# Nanobody changes against a Seleniivibrio YhcH/YjgK/YiaL family protein

The target was a YhcH/YjgK/YiaL family protein from Seleniivibrio.

Target sequence: MAIVTVLDELINACADETVKKYLLSLKDEKSDAVRRIRSFSQPTFERFQITDSIFAIEQSFDTKDRELCFFESHRNYIDIQIIIDGSEQMELCRIEKLETDVPFDAGKDLIKYKLTDNASKLAFSGFDCAVYFPADAHLCVAKLGETSTVYKTVLKVPADGTFQAIFPNTFA

Starting nanobody, numbered sequentially rather than by an antibody scheme: QLQLVESGGGLVQAGGSMRLSCAASGSIIGFETGWHRQAPGKQRELVAAIYRDRIVYDDSVKGRFTISRDNTKNTVYLQMNSLKVEDTAVYYCARDPEWIPPLFYWGQGTQVTVSS

Backbone model:
């Protein structure tokens, strides 16, 4: 079940010291993480290793028209999506409600789905967060009103019990 | 590695027409493909894009520009009519790399110059 929350709640719920340090750094404009992300041209997507098994895709992009976006899901990783700055519309839909467009690609850990109007629309801005599990198909990068430059990070957490170990008392 | 080659740019008088072509070395079906432009001193901006059966235009070009594609030739076109001096820019073809990261595959760009 997807989680919509804020960065402070993730930090408070985090039991892993290395992951917690990374999350805390996102609030500090002088941190290496924020300095890296704010230095990106649009678009930029860069991998940053957090632990042996958890990495982030640190990124910046300009939001685009929803018509150019797609729903996607992942089997091997859970997404923790964290907005640093900017505005983005995300959308959430259960995979069983969607028609597959591109079947699972194991090399990319990716399934794409046909666009639907029957999804939950979420307005995200600075320090809003979403956790998307494998059954949570999501659409990202969409404009929330006008085009916005977004600075964000997406933690990739193995879908093997690691999330529950890091967030042992979270949310559900 | 996907390669994108633009052609068809050049000099045109205001009010005139021009057609840009972008030939891809691989499939464009199922990927966002389109045109961006960069005027001197400005950031690169989306002009038009196509994804599946959906098309998007920047407001400044609606009604004047038409994007189309030929899936059998892996080619995307931009028909530009009623050209204005403001349309002067380097026009780049781009295709979505399918997955993050990285970003779009970009062509080398083609100059479009609209004279008054």
């Amino acid at each position: 079940m997807a989680i919509v929350t804020v960065l402070d709640e993730l930090i408070n719920a985090c039991a892993d010291e290395t992951v917690k340090k990374y999350l805390l750094s996102l609030k500090d404009e002088k941190s290496d993480a924020v300095r890296r992300i704010r230095s990106f041209s649009q678009p930029t997507f860069e991998r940053f290793q957090i632990t042996d098994s958890i990495f982030a895709i640190e990124q910046s992009f300009d939001t685009k028209d929803r018509e150019l976006c797609f729903f996607e899901s992942h089997r091997n990783y859970i997404d923790i999506q964290i907005i640093i700055d900017g505005s983005e519309q995300m959308e959430l839909c259960r995979i069983e409600k969607l028609e597959t467009d591109v079947p699972f690609d194991a090399g990319k850990d990716l399934i794409k789905y046909k666009l639907t109007d029957n999804a939950s629309k979420l307005a995200f801005s600075g320090f809003d967060c979403a956790v998307y599990f494998p059954a949570d198909a999501h659409l990202c990068v969409a404009k929330l009103g006008e085009t916005s430059t977004v600075y964000k990070t997406v933690l990739k957490v193995p879908a093997d019990g690691t999330f529950q170990a890091i967030f042992p008392n979270t949310f559900a | 590695q996907l390669q994108l080659v633009e052609s068809g740019g050049g000099l045109v008088q205001a009010g005139g027409s021009m057609r840009l072509s972008c030939a891809a070395s691989g499939s464009i079906i199922g990927f966002e493909t389109g045109w961006h432009r960069q005027a001197p001193g400005k950031q690169r901006e989306l002009v038009a894009a196509i994804y599946r059966d959906r098309i998007v235009y920047d407001d400044s070009v609606k009604g004047r520009f038409t994007i189309s594609r030929d899936n059998t030739k892996n080619t995307v076109y931009l028909q530009m009519n009623s050209l204005k001096v403001e349309d002067t820019a380097v026009y780049y073809c781009a295709r979505d790399p399918e997955w993050i990261p990285p970003l779009f595959y970009w062509g080398q760009g083609t100059q479009v110059t609209v004279s008054s």

All structures and effects on binding were computed, not measured.

## Y51L/L103F

Y51L/L103F ranked far worse than the starting nanobody, which remained the working design. Binder Y51 in CDR2 had rested against target L68 and F70, and L103 in CDR3 against target F45. The mutant could not be placed reliably, so neither change could be singled out.

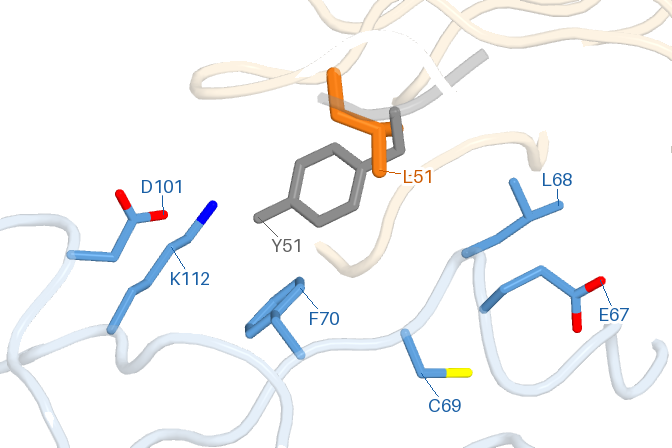
Y51L near target L68 and F70, with the old side chain gray, the new one orange and target residues blue. In every panel, a dashed line is a polar contact in that particular model; only those that persist from model to model count as bonds in the text.

## I100F/P101N

I100F/P101N was predicted to stabilize the complex and became the working design. In CDR3, I100 had only grazed target I57, whereas the larger F100 lay against target F45 and Q59. N101 gave up proline's contact with F45 but met target K64, F70 and V141, hydrogen bonding to K64 and the C140 backbone. Its own backbone also bonded to K64, and neighbouring binder P102 gained contact with target F61 and V141. The changes probably seated the loop better, though their contributions were not separated.

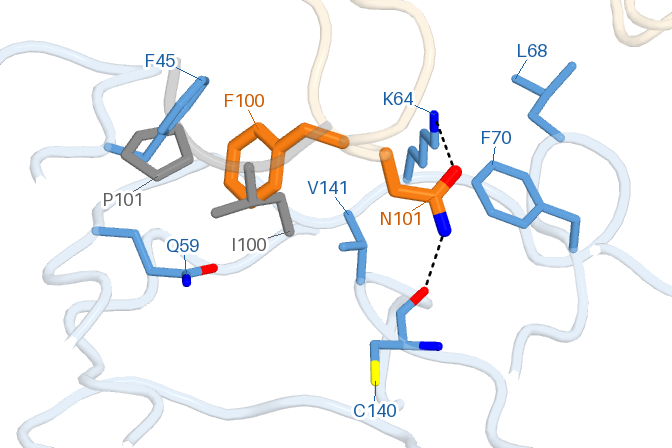
I100F/P101N near target F45, Q59, K64 and C140, with the old binder laid onto the new pose.

## P102F

With P102F, the modelled interaction got much stronger, and the change was kept. Phenylalanine retained proline's contacts with target F61 and V141 and also reached T44 and Q59. The broad ring probably filled this partly hydrophobic patch well enough to outweigh the loss of binder N101's side-chain hydrogen bond to target K64.

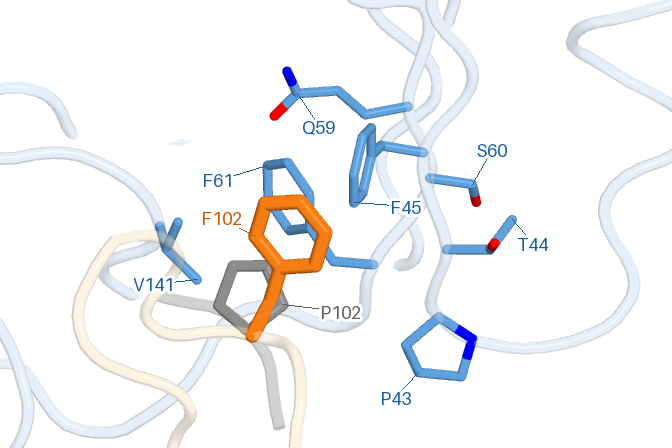
P102F among target T44, Q59, F61 and V141.

## F102L

F102L was expected to be a much weaker binder, so F102 stayed. Leucine still touched target F61 and V141 but traded T44 and Q59 for F45 and K64. Binder N101 regained its side-chain hydrogen bond to K64 while losing packing there, and binder L103 lost target P43. Hydrophobicity alone seemed insufficient without the ring's size and shape.

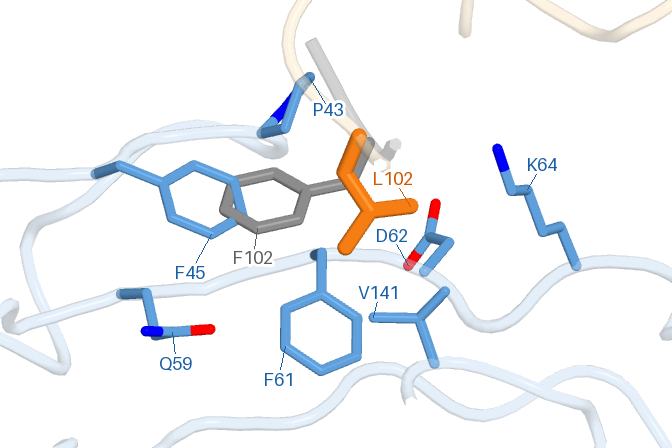
F102L among target F45, Q59, F61 and V141.

## E98W/N101I

E98W/N101I was predicted to destabilize the complex greatly and was dropped. In CDR3, W98 spread over target V102, D105, K108, L110 and K112 but could not make E98's salt bridge to K108. I101 kept the backbone bond to target K64 and lost the hydrogen bond to C140. Binder F102 also exchanged target T44 and Q59 for P43 and F45. The added nonpolar contact apparently did not repay these losses.

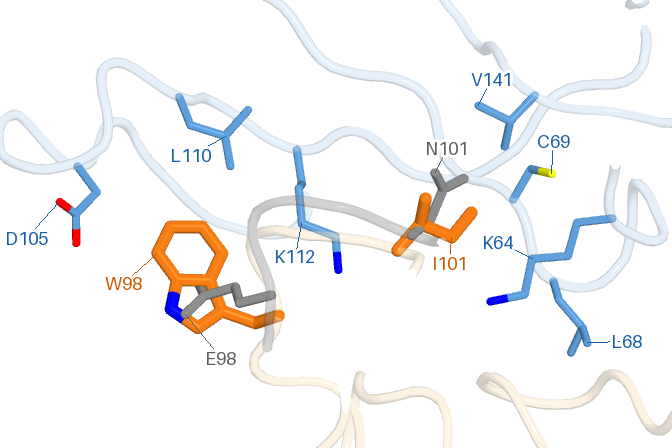
E98W/N101I with target K64, D105, L110 and K112.

## Y51R/N101Q

Y51R/N101Q ranked far below the working design and was set aside. R51 kept contact with target L68, lost F70 and sat near the like-charged K64. Q101 hydrogen bonded to target E72 and the F70 backbone instead of C140. The binder shifted, gaining framework contacts but losing the salt bridge from its CDR1 residue E32 to target K64. Binder E32 and A49 also left target L68. This rearrangement may have accounted for the drop.

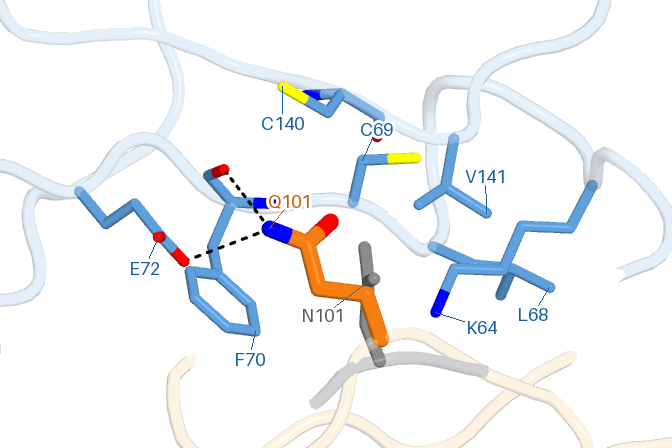
N101Q beside target K64, F70, E72 and C140.

## F31Y/N101Q

F31Y/N101Q left the modelled interaction about the same and was not adopted. Neither ring at CDR1 position 31 made a lasting target contact, and Q101 reproduced asparagine's contacts with target K64, F70, C140 and V141. The longer amide therefore appeared tolerable in this setting.

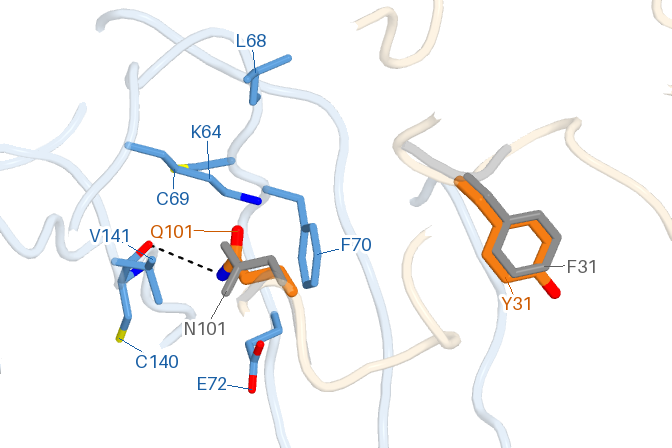
F31Y/N101Q with target K64, F70, C140 and V141.

## Y51D/R54Y/N101S/F102Y

Y51D/R54Y/N101S/F102Y was expected to bind much more weakly and was discarded. Binder R54 in CDR2 had hydrogen bonded to the target E67 backbone and lain against E67 and L115. The other replaced residues had covered target residues including L68, F70 and F61. No dependable pose emerged to show which change mattered.

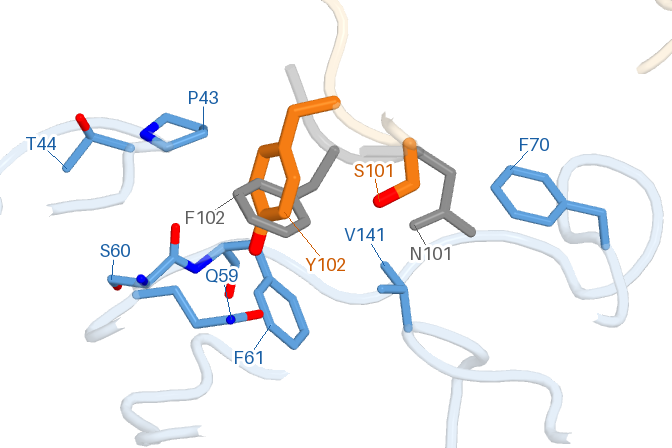
N101S/F102Y near target Q59, F61, F70 and V141, with the mutant laid onto the earlier design's pose.

## G30S/Y51R/E98D/W99Y

G30S/Y51R/E98D/W99Y ranked better, and all four changes entered the working design. S30 in CDR1 only brushed the target. This time R51 retained both target L68 and F70 and hydrogen bonded to the L68 backbone, despite the nearby positive K112. D98 preserved the salt bridge to target K108 and the backbone bond to K112, adding packing against K108. Where W99 had leaned on K108, Y99 met target H74 and L110 and hydrogen bonded to K156.

The new hydrogen bonds may have helped, but no change was isolated. The contrast with Y51R/N101Q suggested that arginine's fit depended on the accompanying changes.

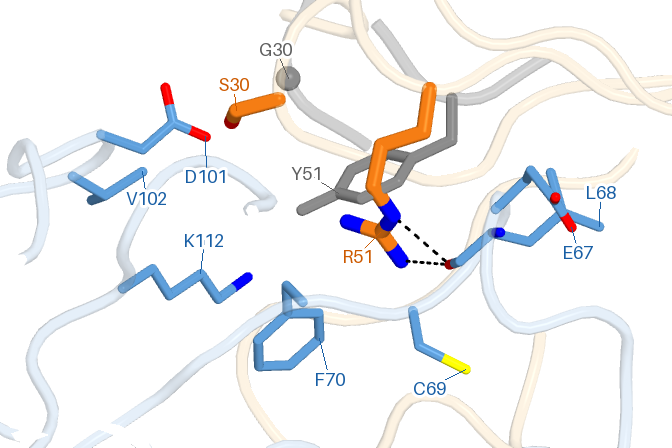
G30S/Y51R with target L68, F70, D101 and K112.

## E32G/P97D/F102I/L103H

E32G/P97D/F102I/L103H made the modelled interaction much weaker and was not kept. Glycine removed E32's salt bridge to target K64 and its contact with L68, while D97 in CDR3 scarcely reached target K112. I102 lost target T44 but gained P43 and F45, and H103 kept only F45. Binder R51 and R54 lost their hydrogen bonds to the target backbone. New salt bridges, from binder R51 to target D101 and binder D96 to target K64, apparently could not compensate.

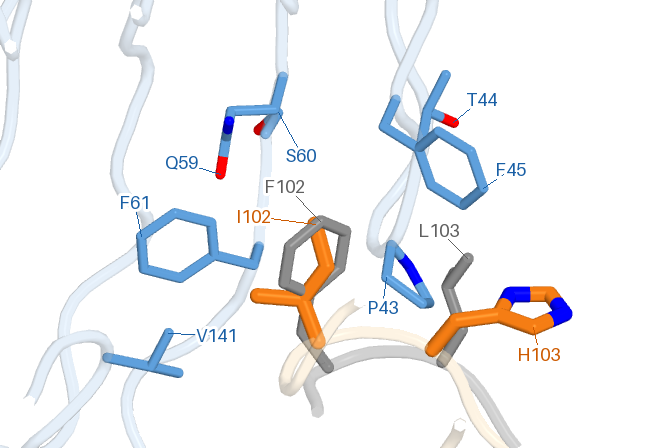
F102I/L103H beside target P43, T44, F45 and F61.

## D96Q/Y99W/F100L/N101Q

D96Q/Y99W/F100L/N101Q ranked far worse, leaving the working design in place. Q96 in CDR3 hardly met the target, and Q101 kept asparagine's contacts while adding a bond to the target F70 backbone. W99 exchanged target H74, L110 and the K156 hydrogen bond for F45 and K108, and L100 lost target I57. The losses at binder positions 99 and 100 offered a plausible, though not isolated, explanation.

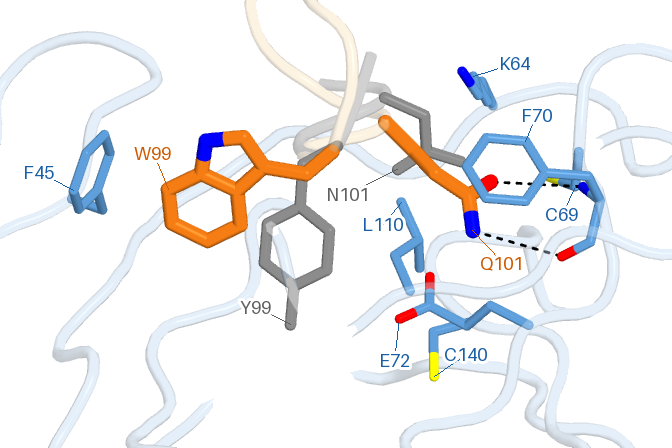
Y99W/N101Q with target F45, K64, F70 and L110.

## D96E

D96E ranked about level with the working design, so D96 stayed. Aspartate had only skimmed target F70, whereas the longer glutamate formed a salt bridge with target K64. Hydrogen bonds also appeared from binder S30 to target D101 and binder N101 to target C140. The contacts did not explain the lack of benefit.

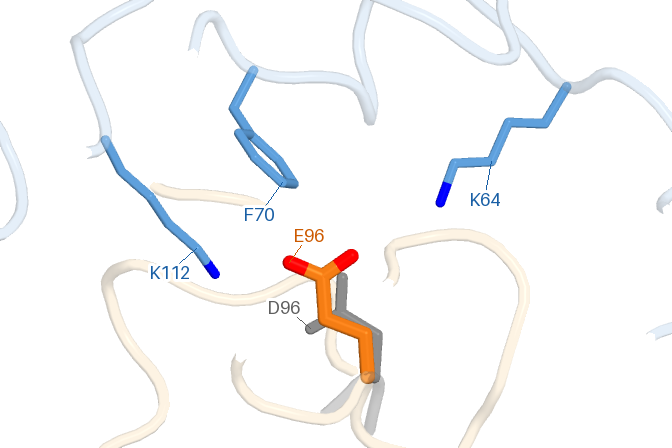
D96E near target K64, F70 and K112.

## E32I/V56K/P97Y/N101V

E32I/V56K/P97Y/N101V was predicted to destabilize the complex severely and was dropped. Binder E32 and N101 had engaged target K64, V56 in CDR2 had touched target D65 and L68, and P97 had lacked a steady partner. Removing an acid and adding a lysine near K64 may have been unfavorable, but there was no trustworthy pose to check.

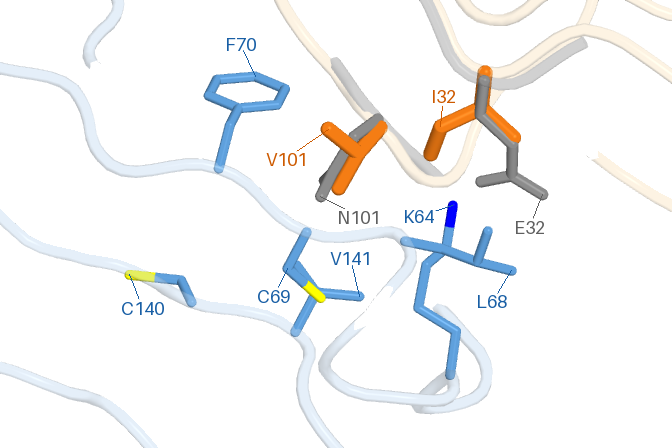
E32I/N101V with target K64, L68, F70 and V141.

## R54H/D96Y/F100V/N101L

Much weaker binding was expected of R54H/D96Y/F100V/N101L, which was not carried forward. Binder R54 had bonded to the backbone of target E67 and C69, and F100 had spanned target F45 and I57. Shorter side chains might not have reached as far. Binder D96 and N101 had both been near target F70. With the mutant's placement uncertain, the cause remained unresolved.

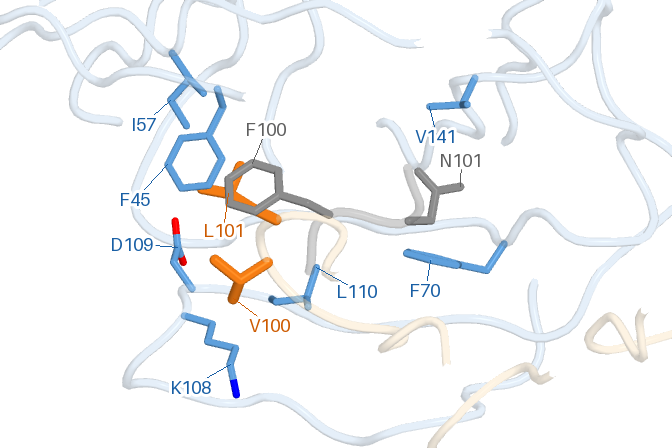
F100V/N101L near target F45, I57, F70 and V141, with the mutant laid onto the earlier design's pose.

## E32Y/P97Q/D98Q/F100L

E32Y/P97Q/D98Q/F100L ranked far worse and was discarded. Besides replacing P97, it removed the acids that had paired with target K64 and K108 and the ring that had covered target F45 and I57. Any of these could have mattered, as the mutant had no convincing binding pose.

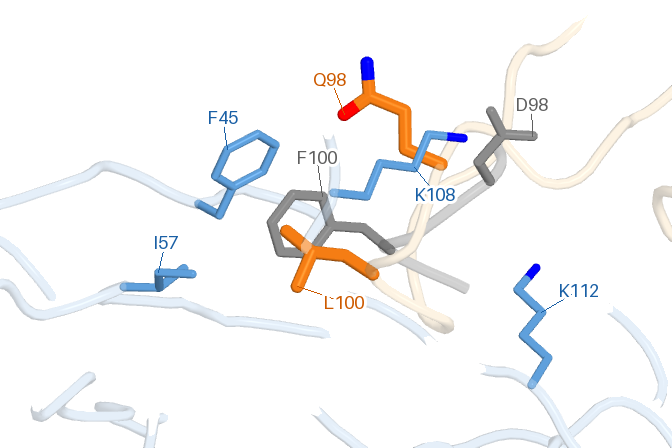
D98Q/F100L with target F45, I57, K108 and K112.

## The final design: G30S/Y51R/E98D/W99Y/I100F/P101N/P102F

The best design combined I100F/P101N, P102F and G30S/Y51R/E98D/W99Y. It ranked far better than the start, and its interface was predicted with confidence.

Final sequence: QLQLVESGGGLVQAGGSMRLSCAASGSIISFETGWHRQAPGKQRELVAAIRRDRIVYDDSVKGRFTISRDNTKNTVYLQMNSLKVEDTAVYYCARDPDYFNFLFYWGQGTQVTVSS

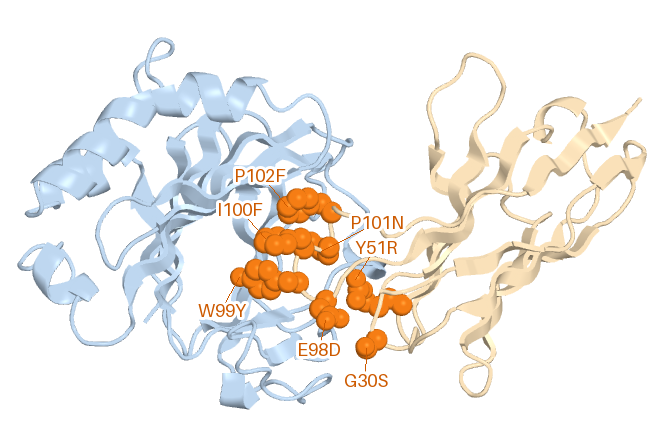
The whole final complex, with the target pale blue, the binder pale orange and side chains that differ from the start as orange spheres.

## What the predictions favored

The predictions favored an aromatic CDR3. The clearest case was phenylalanine at binder position 102, against target T44, Q59, F61 and V141, where it far outranked proline and leucine. Grouped changes supported F100 against target F45 and I57, and Y99 reaching target K156. Position 101 suited an amide, preferably asparagine, beside target K64, F70 and V141, while L103 covered target P43 and F45.

Around this core, the best design had acids at binder positions 32 and 98 for target K64 and K108, and R52 for target D101. Binder R51 and R54 bonded to the target backbone from E67 to C69, and small nonpolar binder residues A49 and V56 lay against target L68.

The predictions argued against aliphatic replacements for the rings at 100 and 102, hydrophobic residues in place of N101, and removing the acids at 32 and 98, although only position 102 was tested alone. Extra contacts, even a new salt bridge, did not guarantee a better ranking.